# Designing a minibinder for a Burkholderia antitoxin protein

How does a small helical protein hold on to a surface where oily side chains lie among acidic ones? Covering the oily groups is favorable, but taking water away from a carboxylate is costly unless a partner replaces it. That is the problem at this site on the antitoxin Xre/MbcA/ParS toxin-binding domain-containing protein from the Burkholderia cepacia complex.

The target: MKRKGIETSIGTSGFGARPHDFEAFRKMGPLEQRSLIREGMQAIVVERVAKNLLHIPLRTLLSSLGLRNSTILRKISKNKRLSSAESDQIARVLSMFEHAVEVFEDEALAAEWALRPNIELAGLRPLDALDSQPSYDRVHDLLTRITFGLSI

The starting binder, of 78 residues: EEEEDEDESEEAIDEMEERLERALNEIGPDEDGNSYFVKQGMLRRFRRIAREYRFNRAEQEILALILVAKFRRWLRQQ

This is the structural model for those sequences.
Amino acid sequence: MKRKGIETSIGTSGFGARPHDFEAFRKMGPLEQRSLIREGMQAIVVERVAKNLLHIPLRTLLSSLGLRNSTILRKISKNKRLSSAESDQIARVLSMFEHAVEVFEDEALAAEWALRPNIELAGLRPLDALDSQPSYDRVHDLLTRITFGLSI
Amino acid sequence: EEEEDEDESEEAIDEMEERLERALNEIGPDEDGNSYFVKQGMLRRFRRIAREYRFNRAEQEILALILVAKFRRWLRQQ
């Protein structure tokens, strides 16, 4: 599959292979993110999200996203890319996390918030509510309402 | 000796932040919702703004009062 218009600044192995790729994702516009998702992120990105952003076991993140443990572990060990559907799930996690960091101005608080059951989400954790566009939009709206309350 | 003046400024900010935290906790104790995280966000914004603009004690008190009022409004709009 051809990849036009995307510079190799992300790296030779694609998104997720390098530690600074999360900062690069934050700076991408929506169309760049779409291209990244269609190409497929490196599977190792799932482990890095679990360990470095959320500070939870990989198995816990996979369960929240409805991803099969054996499938993802095999892709990681073989340096494979995620499918576009799997990459879309990770992109939603990254987008939600970046928004929460923006709102709370603290990465640890953002992670803690994403992992705590929330009455505004019918008792779901924000991390568990990213599996559909409507529920993702509700998480986004919640963070936006919190931002409105915090703005000065 | 100059760094001691800055330490005293940080102590003043610490003191006001603690007063703000106490006030926020009296208004909205933690629940299963977002109150804890909103309060933590307000405390971090207080510290950042007070430092960035070098607020004196009176300005810090005004900022704290504004944040308390915003928290009360946010609670009502739940």
């Amino acid at each position: 599959m051809k990849r036009k218009g995307i510079e190799t600044s992300i790296g030779t192995s694609g998104f997720g292979a390098r530690p600074h790729d999360f900062e690069a994702f934050r700076k991408m516009g929506p169309l760049e993110q779409r291209s990244l998702i269609r190409e497929g992120m490196q599977a190792i990105v799932v482990e890095r999200v679990a360990k470095n952003l959320l500070h939870i076991p990989l198995r816990t993140l996979l369960s929240s996203l409805g991803l099969r443990n054996s499938t993802i572990l095999r892709k990681i060990s073989k340096n494979k890319r995620l499918s576009s559907a799997e990459s879309d799930q990770i992109a939603r996690v990254l987008s939600m996390f970046e928004h929460a960091v923006e709102v709370f101005e603290d990465e640890a608080l953002a992670a803690e918030w994403a992992l705590r059951p929330n009455i505004e989400l019918a008792g779901l954790r924000p991390l568990d509510a990213l599996d559909s566009q409507p529920s993702y939009d509700r998480v986004h709206d919640l963070l936006t309402r919190i931002t409105f309350g915090l703005s000065i | 000796e100059e760094e001691e003046d800055e330490d005293e400024s940080e102590e003043a900010i610490d003191e006001m932040e603690e007063r703000l935290e106490r006030a926020l906790n009296e208004i909205g104790p933690d629940e299963d919702g977002n109150s804890y995280f909103v309060k933590q966000g307000m405390l971090r914004r207080f510290r950042r703004i007070a430092r960035e603009y070098r607020f004196n004690r009176a300005e810090q008190e005004i900022l704290a009062l504004i944040l308390v009022a915003k928290f009360r409004r946010w609670l009502r709009q739940q």

All structures and binding effects here are computed, and only experiments could confirm them. Each mutant is made from, and compared with, the best design so far.

1. What happens if we swap R45M in the binder's second helix and Q77A in its third? The starting design has no reliable placement on the target, so we cannot say what either residue touches. Predicted binding is reduced. The mutant cannot be placed reliably either, leaving no contacts to explain the loss.

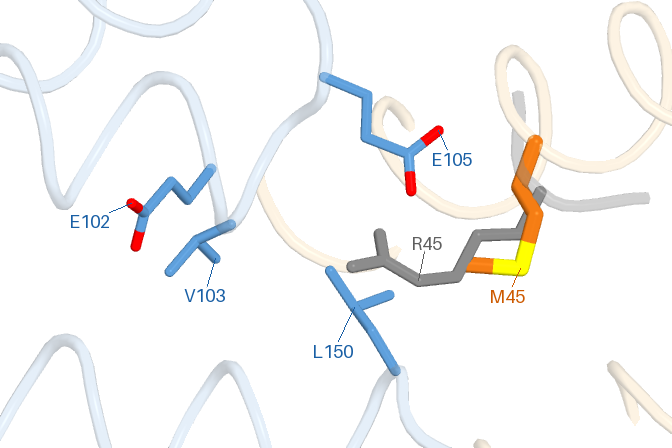
R45M near target E102, V103, E105 and L150, with the old side chain gray, the new one orange and target residues blue. The close-ups each come from a single predicted structure, whose polar contacts are dashed; only those that persist from model to model count as bonds in the text.

2. How about R48Y, which trades a second-helix arginine with unknown partners for an aromatic ring? This also reduces predicted binding. The pose stays uncertain, and so does the reason.

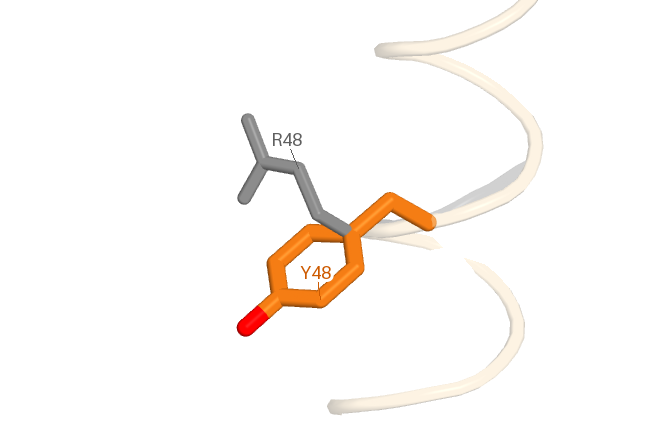
R48Y, with the old binder laid onto the new pose and no target residue near enough to draw.

3. Suppose we combine F37L and R44M, shrinking one side chain of that helix and removing the charge from another, still without knowing their contacts? Predicted binding is reduced. No dependable pose emerges to explain why, and we keep the starting design.

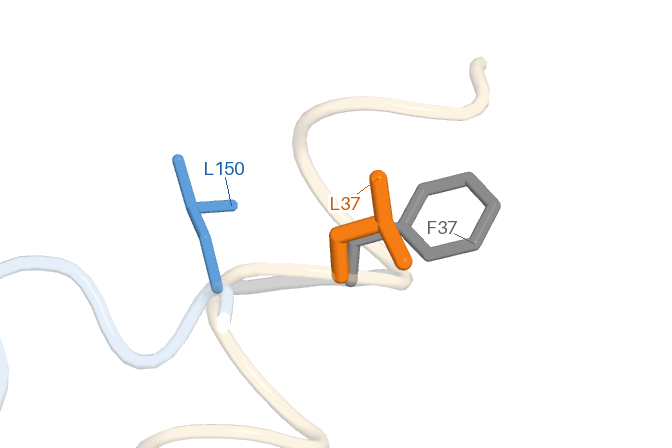
F37L near target L150, with the old binder laid onto the new pose.

4. What if R44K keeps that charge, while E31L replaces a loop acid whose partners are equally unknown? Predicted binding improves, and both swaps carry forward. We now have a credible pose, in which K44 forms a salt bridge with target D106 and L31 makes no lasting contact. Lysine suits an acidic neighbor, but so does arginine, so we cannot credit either swap alone.

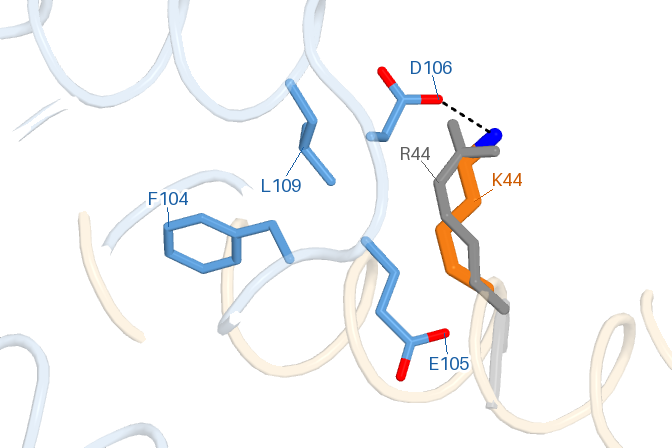
R44K beside target F104, E105, D106 and L109.

5. Binder G41, in the second helix, only grazes target F104, L109 and L150. What does one added methyl group, G41A, do? It improves predicted binding, and we keep it. A41 rests against F104 and L150, and binder K44 gains contact with target E105. The methyl probably fills a small hydrophobic gap, and alanine also favors a helix more than glycine does.

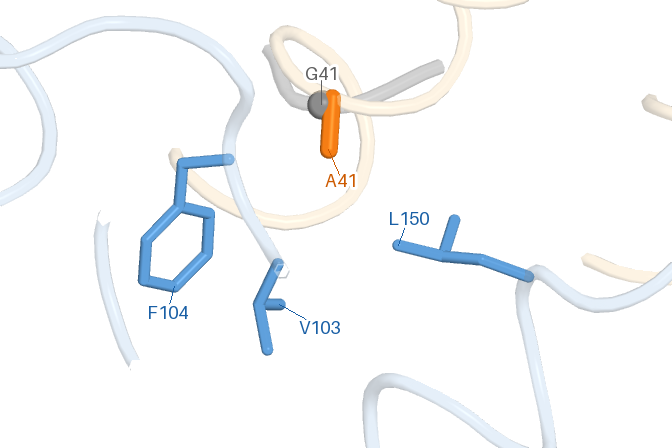
G41A beside target V103, F104 and L150.

6. Next door, binder M42 lies against target L150, while E26 in the first helix has no steady partner. How do E26R and M42A fare? Predicted binding is improved, making this the best design so far. R26 stays off the target, and A42 still meets L150. Binder V38 and K70 now reach L150 too, and K44 reaches target L109, although A41 leaves L150 and K44 and R45 lose packing against target E105. Perhaps the smaller side chain lets the helices resettle, but E26R may contribute.

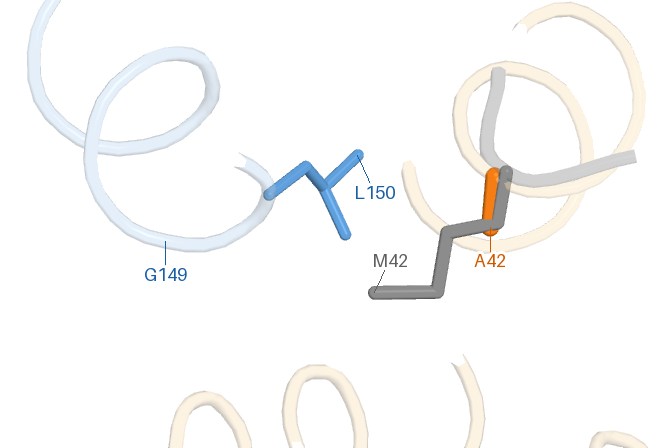
M42A beside target G149 and L150.

7. Binder K44 now touches target L109 and pairs with D106, and the terminal Q78 brushes target E120. What would you expect from K44Q with Q78D? The pair reduces predicted binding. Q44 lies against target F104, D106 and L109 without a salt bridge, and D78 finds no partner. The lost charge pair is a plausible cause, though a new acid near E120 could also hurt.

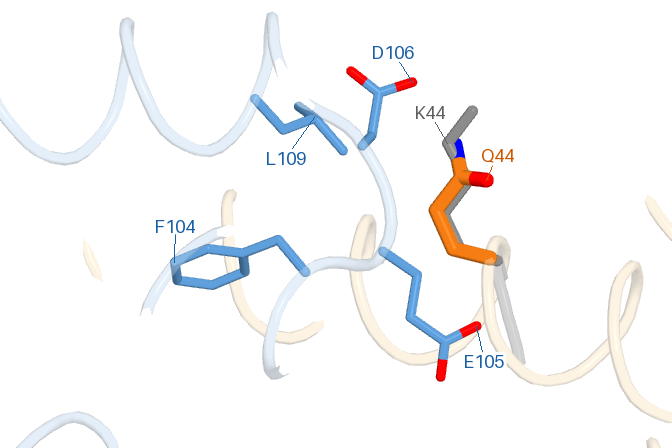
K44Q beside target F104, E105, D106 and L109.

8. Binder A42 contacts target L150, and W74 in the third helix skims target R145 and I146. What if A42I enlarges one while W74T shrinks the other? Predicted binding is reduced. I42 still meets L150, but T74 loses touch with the target. Crowding, the missing ring or the weaker helix preference of both new residues could be responsible.

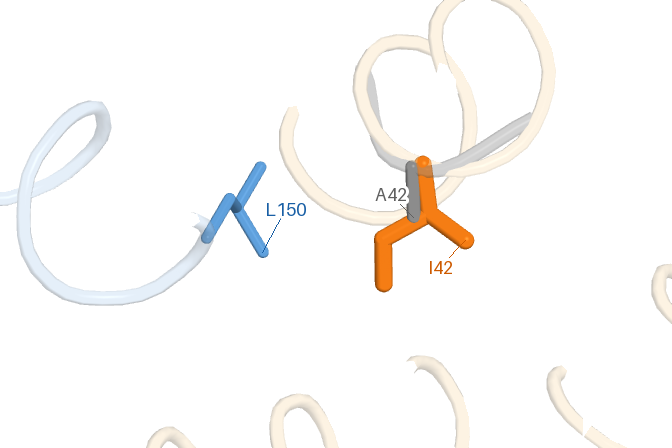
A42I beside target L150.

9. Does it matter which base faces target D106? We swap K44R, replacing the lysine that touches D106 and L109, and add Q77E at a position with no steady contact. Predicted binding is essentially unchanged, so the best design so far stands. R44 keeps the salt bridge and gives up L109, but hydrogen bonds to the backbone of target E105. Either positive side chain seems workable here.

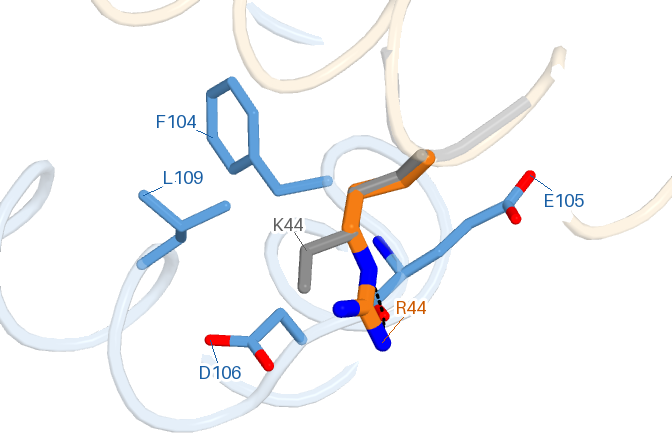
K44R beside target F104, E105, D106 and L109.

10. Binder F37 nestles among target F104, E112, W113 and R116, whereas Q78 only brushes E120. Where do F37V and Q78N take us? Predicted binding is sharply reduced, and the binder no longer has a trustworthy pose. We might suspect the lost ring, but two swaps came together.

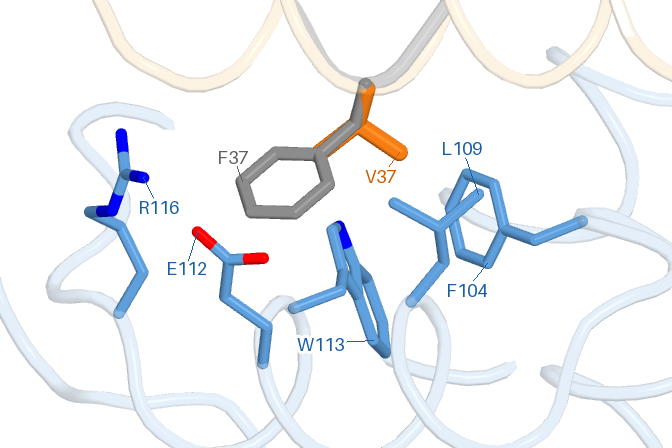
F37V laid onto the earlier pose, near target F104, L109, E112, W113 and R116.

11. What does F37V do alone, removing the same ring from the same neighbors? Again predicted binding is greatly reduced and the pose becomes uncertain, so this swap suffices. Valine is probably too short to replace a broad ring lying against the target's aromatic F104 and W113.

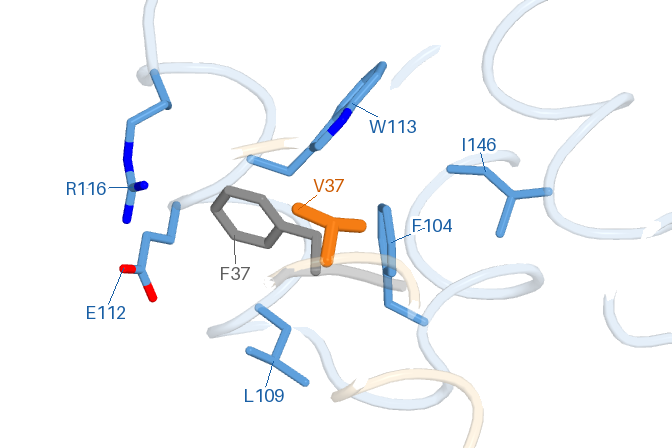
F37V laid onto the earlier pose, near target F104, L109, E112, W113, R116 and I146.

12. In the third helix, binder K70 lies along target L150, S151 and I152 and hydrogen bonds to the S151 backbone. What follows from reversing its charge with K70E? A large reduction in predicted binding. E70 touches target G149 and L150 but loses the hydrogen bond, and a new one from binder R45 to the L150 backbone does not compensate. The likely reason is that lysine can donate a hydrogen bond to a backbone carbonyl, and glutamate cannot.

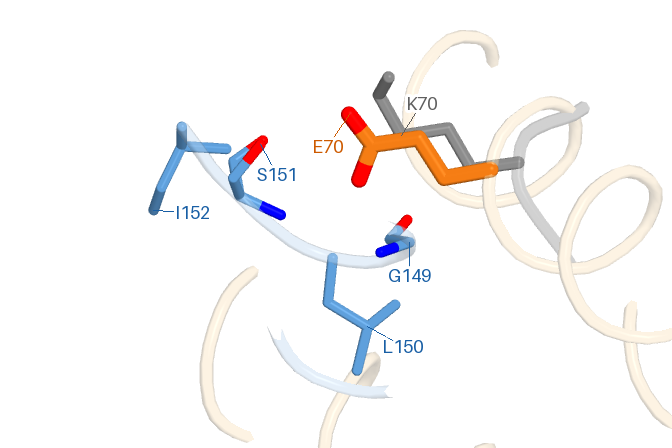
K70E beside target G149, L150, S151 and I152.

13. Binder Y36, in the second helix, lightly touches target L109, E112 and R116. What if Y36F accompanies K70E, which again replaces the lysine bonded to S151? Predicted binding is strongly reduced. F36 merely grazes L109. Binder E70, V38 and A42 now meet target F148, while V38 leaves target L150 and binder L67 leaves target I152. The interface appears to slip, and K70E could account for the loss by itself.

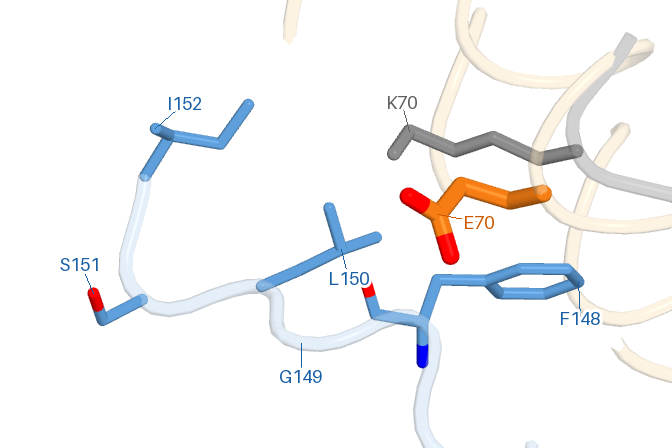
K70E beside target F148, G149, L150, S151 and I152.

14. Binder A41 sits against target F104, and E3, in the opening loop, has no steady contact. How does a mutant with E3A and A41G do? Its predicted binding is much reduced, with no reliable pose. This fits the earlier gain from the methyl group, although E3A is not tested separately.

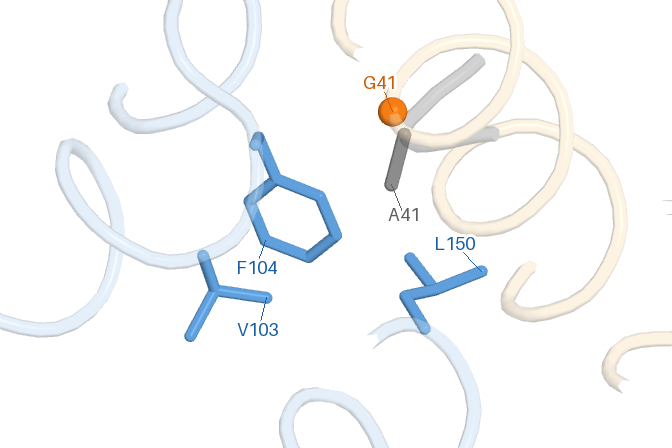
A41G beside target V103, F104 and L150.

15. Binder R45 hydrogen bonds to the backbone of target V103, pairs with E105 and leans on L150, while K70 holds the target's S151 backbone. What about R45H with K70A? Predicted binding is heavily reduced, and the mutant cannot be placed with confidence. Histidine is shorter than arginine and mostly neutral, and alanine's side chain cannot hydrogen bond, so either swap may remove an anchor.

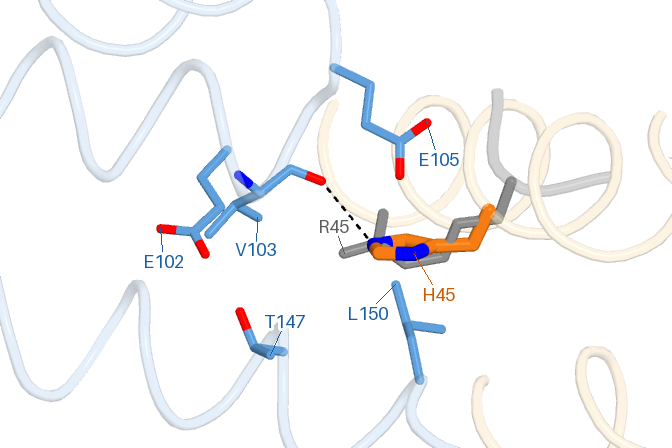
R45H near target E102, V103, E105, T147 and L150.

16. Binder Y36 skims target E112 and its neighbors, and F37 lies against F104, E112, W113 and R116. What comes of making both more polar, with Y36R and F37H? Predicted binding is reduced by a wide margin, and no dependable pose remains. Histidine's small polar ring may be a poor substitute for phenylalanine, but the arginine could share the blame.

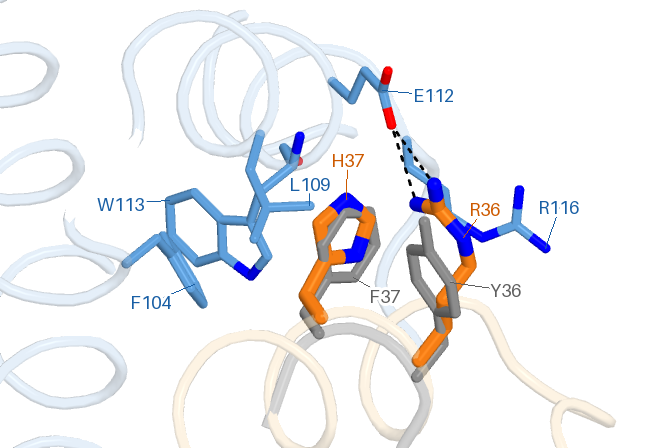
F37H and Y36R near target F104, L109, E112, W113 and R116.

17. Binder N34, at the start of the second helix, grazes target N118, I119 and E120, while E2 in the opening loop has no steady partner. What do E2P and N34L bring? They improve predicted binding, and both are kept. P2 makes no lasting contact, L34 only brushes N118, and binder K44 loses its packing against target L109. These contacts do not explain the gain.

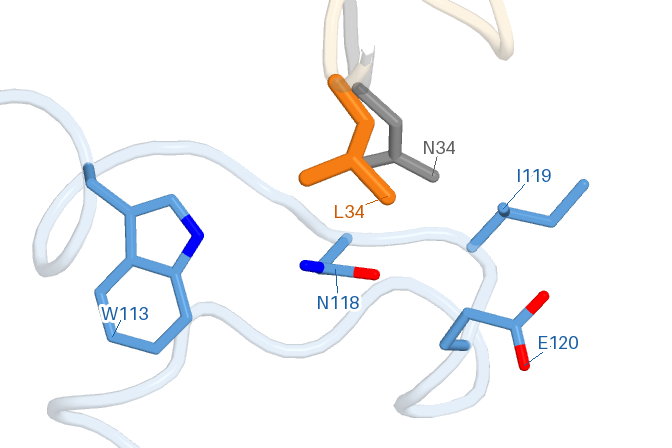
N34L near target W113, N118, I119 and E120.

18. Binder G33, in a loop, just reaches target R116, and R45 still engages V103, E105 and L150. How do G33Q and R45H turn out? Predicted binding is severely reduced, and the pose becomes unreliable. Both mutants containing R45H fare badly, which points to the arginine, yet neither isolates it, and the loop may need glycine's flexibility.

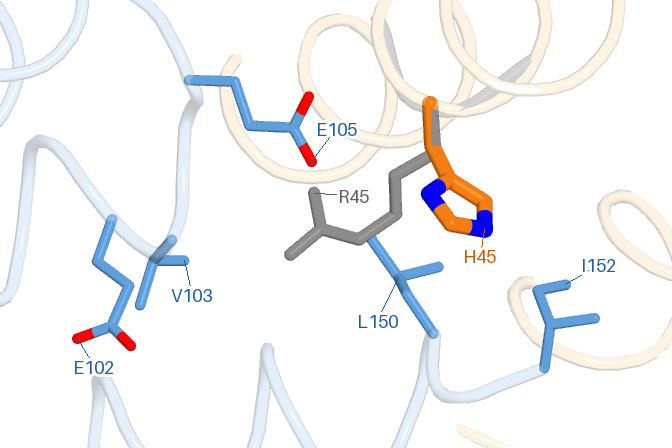
R45H laid onto the earlier pose, near target E102, V103, E105, L150 and I152.

The best design overall is mutant 17, carrying E2P, E26R, E31L, N34L, G41A, M42A and R44K. Its predicted binding is greatly improved over the start, and its interface is modelled with confidence.

Its sequence: EPEEDEDESEEAIDEMEERLERALNRIGPDLDGLSYFVKQAALKRFRRIAREYRFNRAEQEILALILVAKFRRWLRQQ

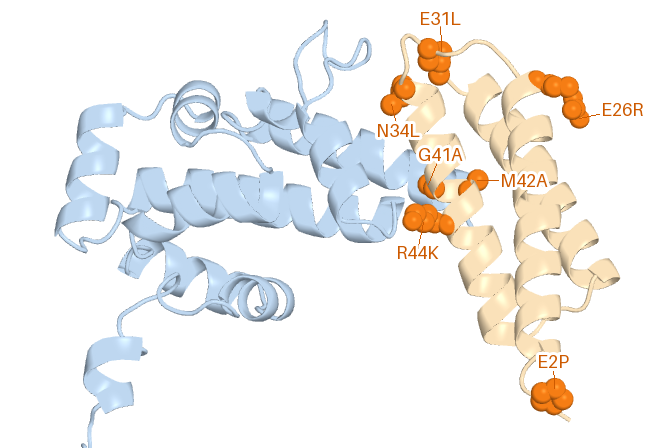
The final complex, with the target pale blue, the binder pale orange and side chains that differ from the start as orange spheres.

So what does this target want? The predictions favor a helix with a hydrophobic center: a large nonpolar ring at binder position 37 against target F104 and W113, and alanines at 41 and 42 against F104 and L150, with firmer evidence for 41. Around them, binder Y36 and Q40 cover target L109, V38 and W74 meet target I146, and I49 and L67 meet target I152.

At the polar edges, the predictions favor long, positive side chains. Lysine or arginine at binder position 44 pairs with target D106, and binder R45 and R48 pair with target E105. R45 and K70 also hydrogen bond to the target backbone at V103 and S151. The clearest things to avoid are valine at 37, glycine at 41 and glutamate at 70. Removing the charge at 44 or 45 also looks unfavorable, though that evidence comes only from paired swaps.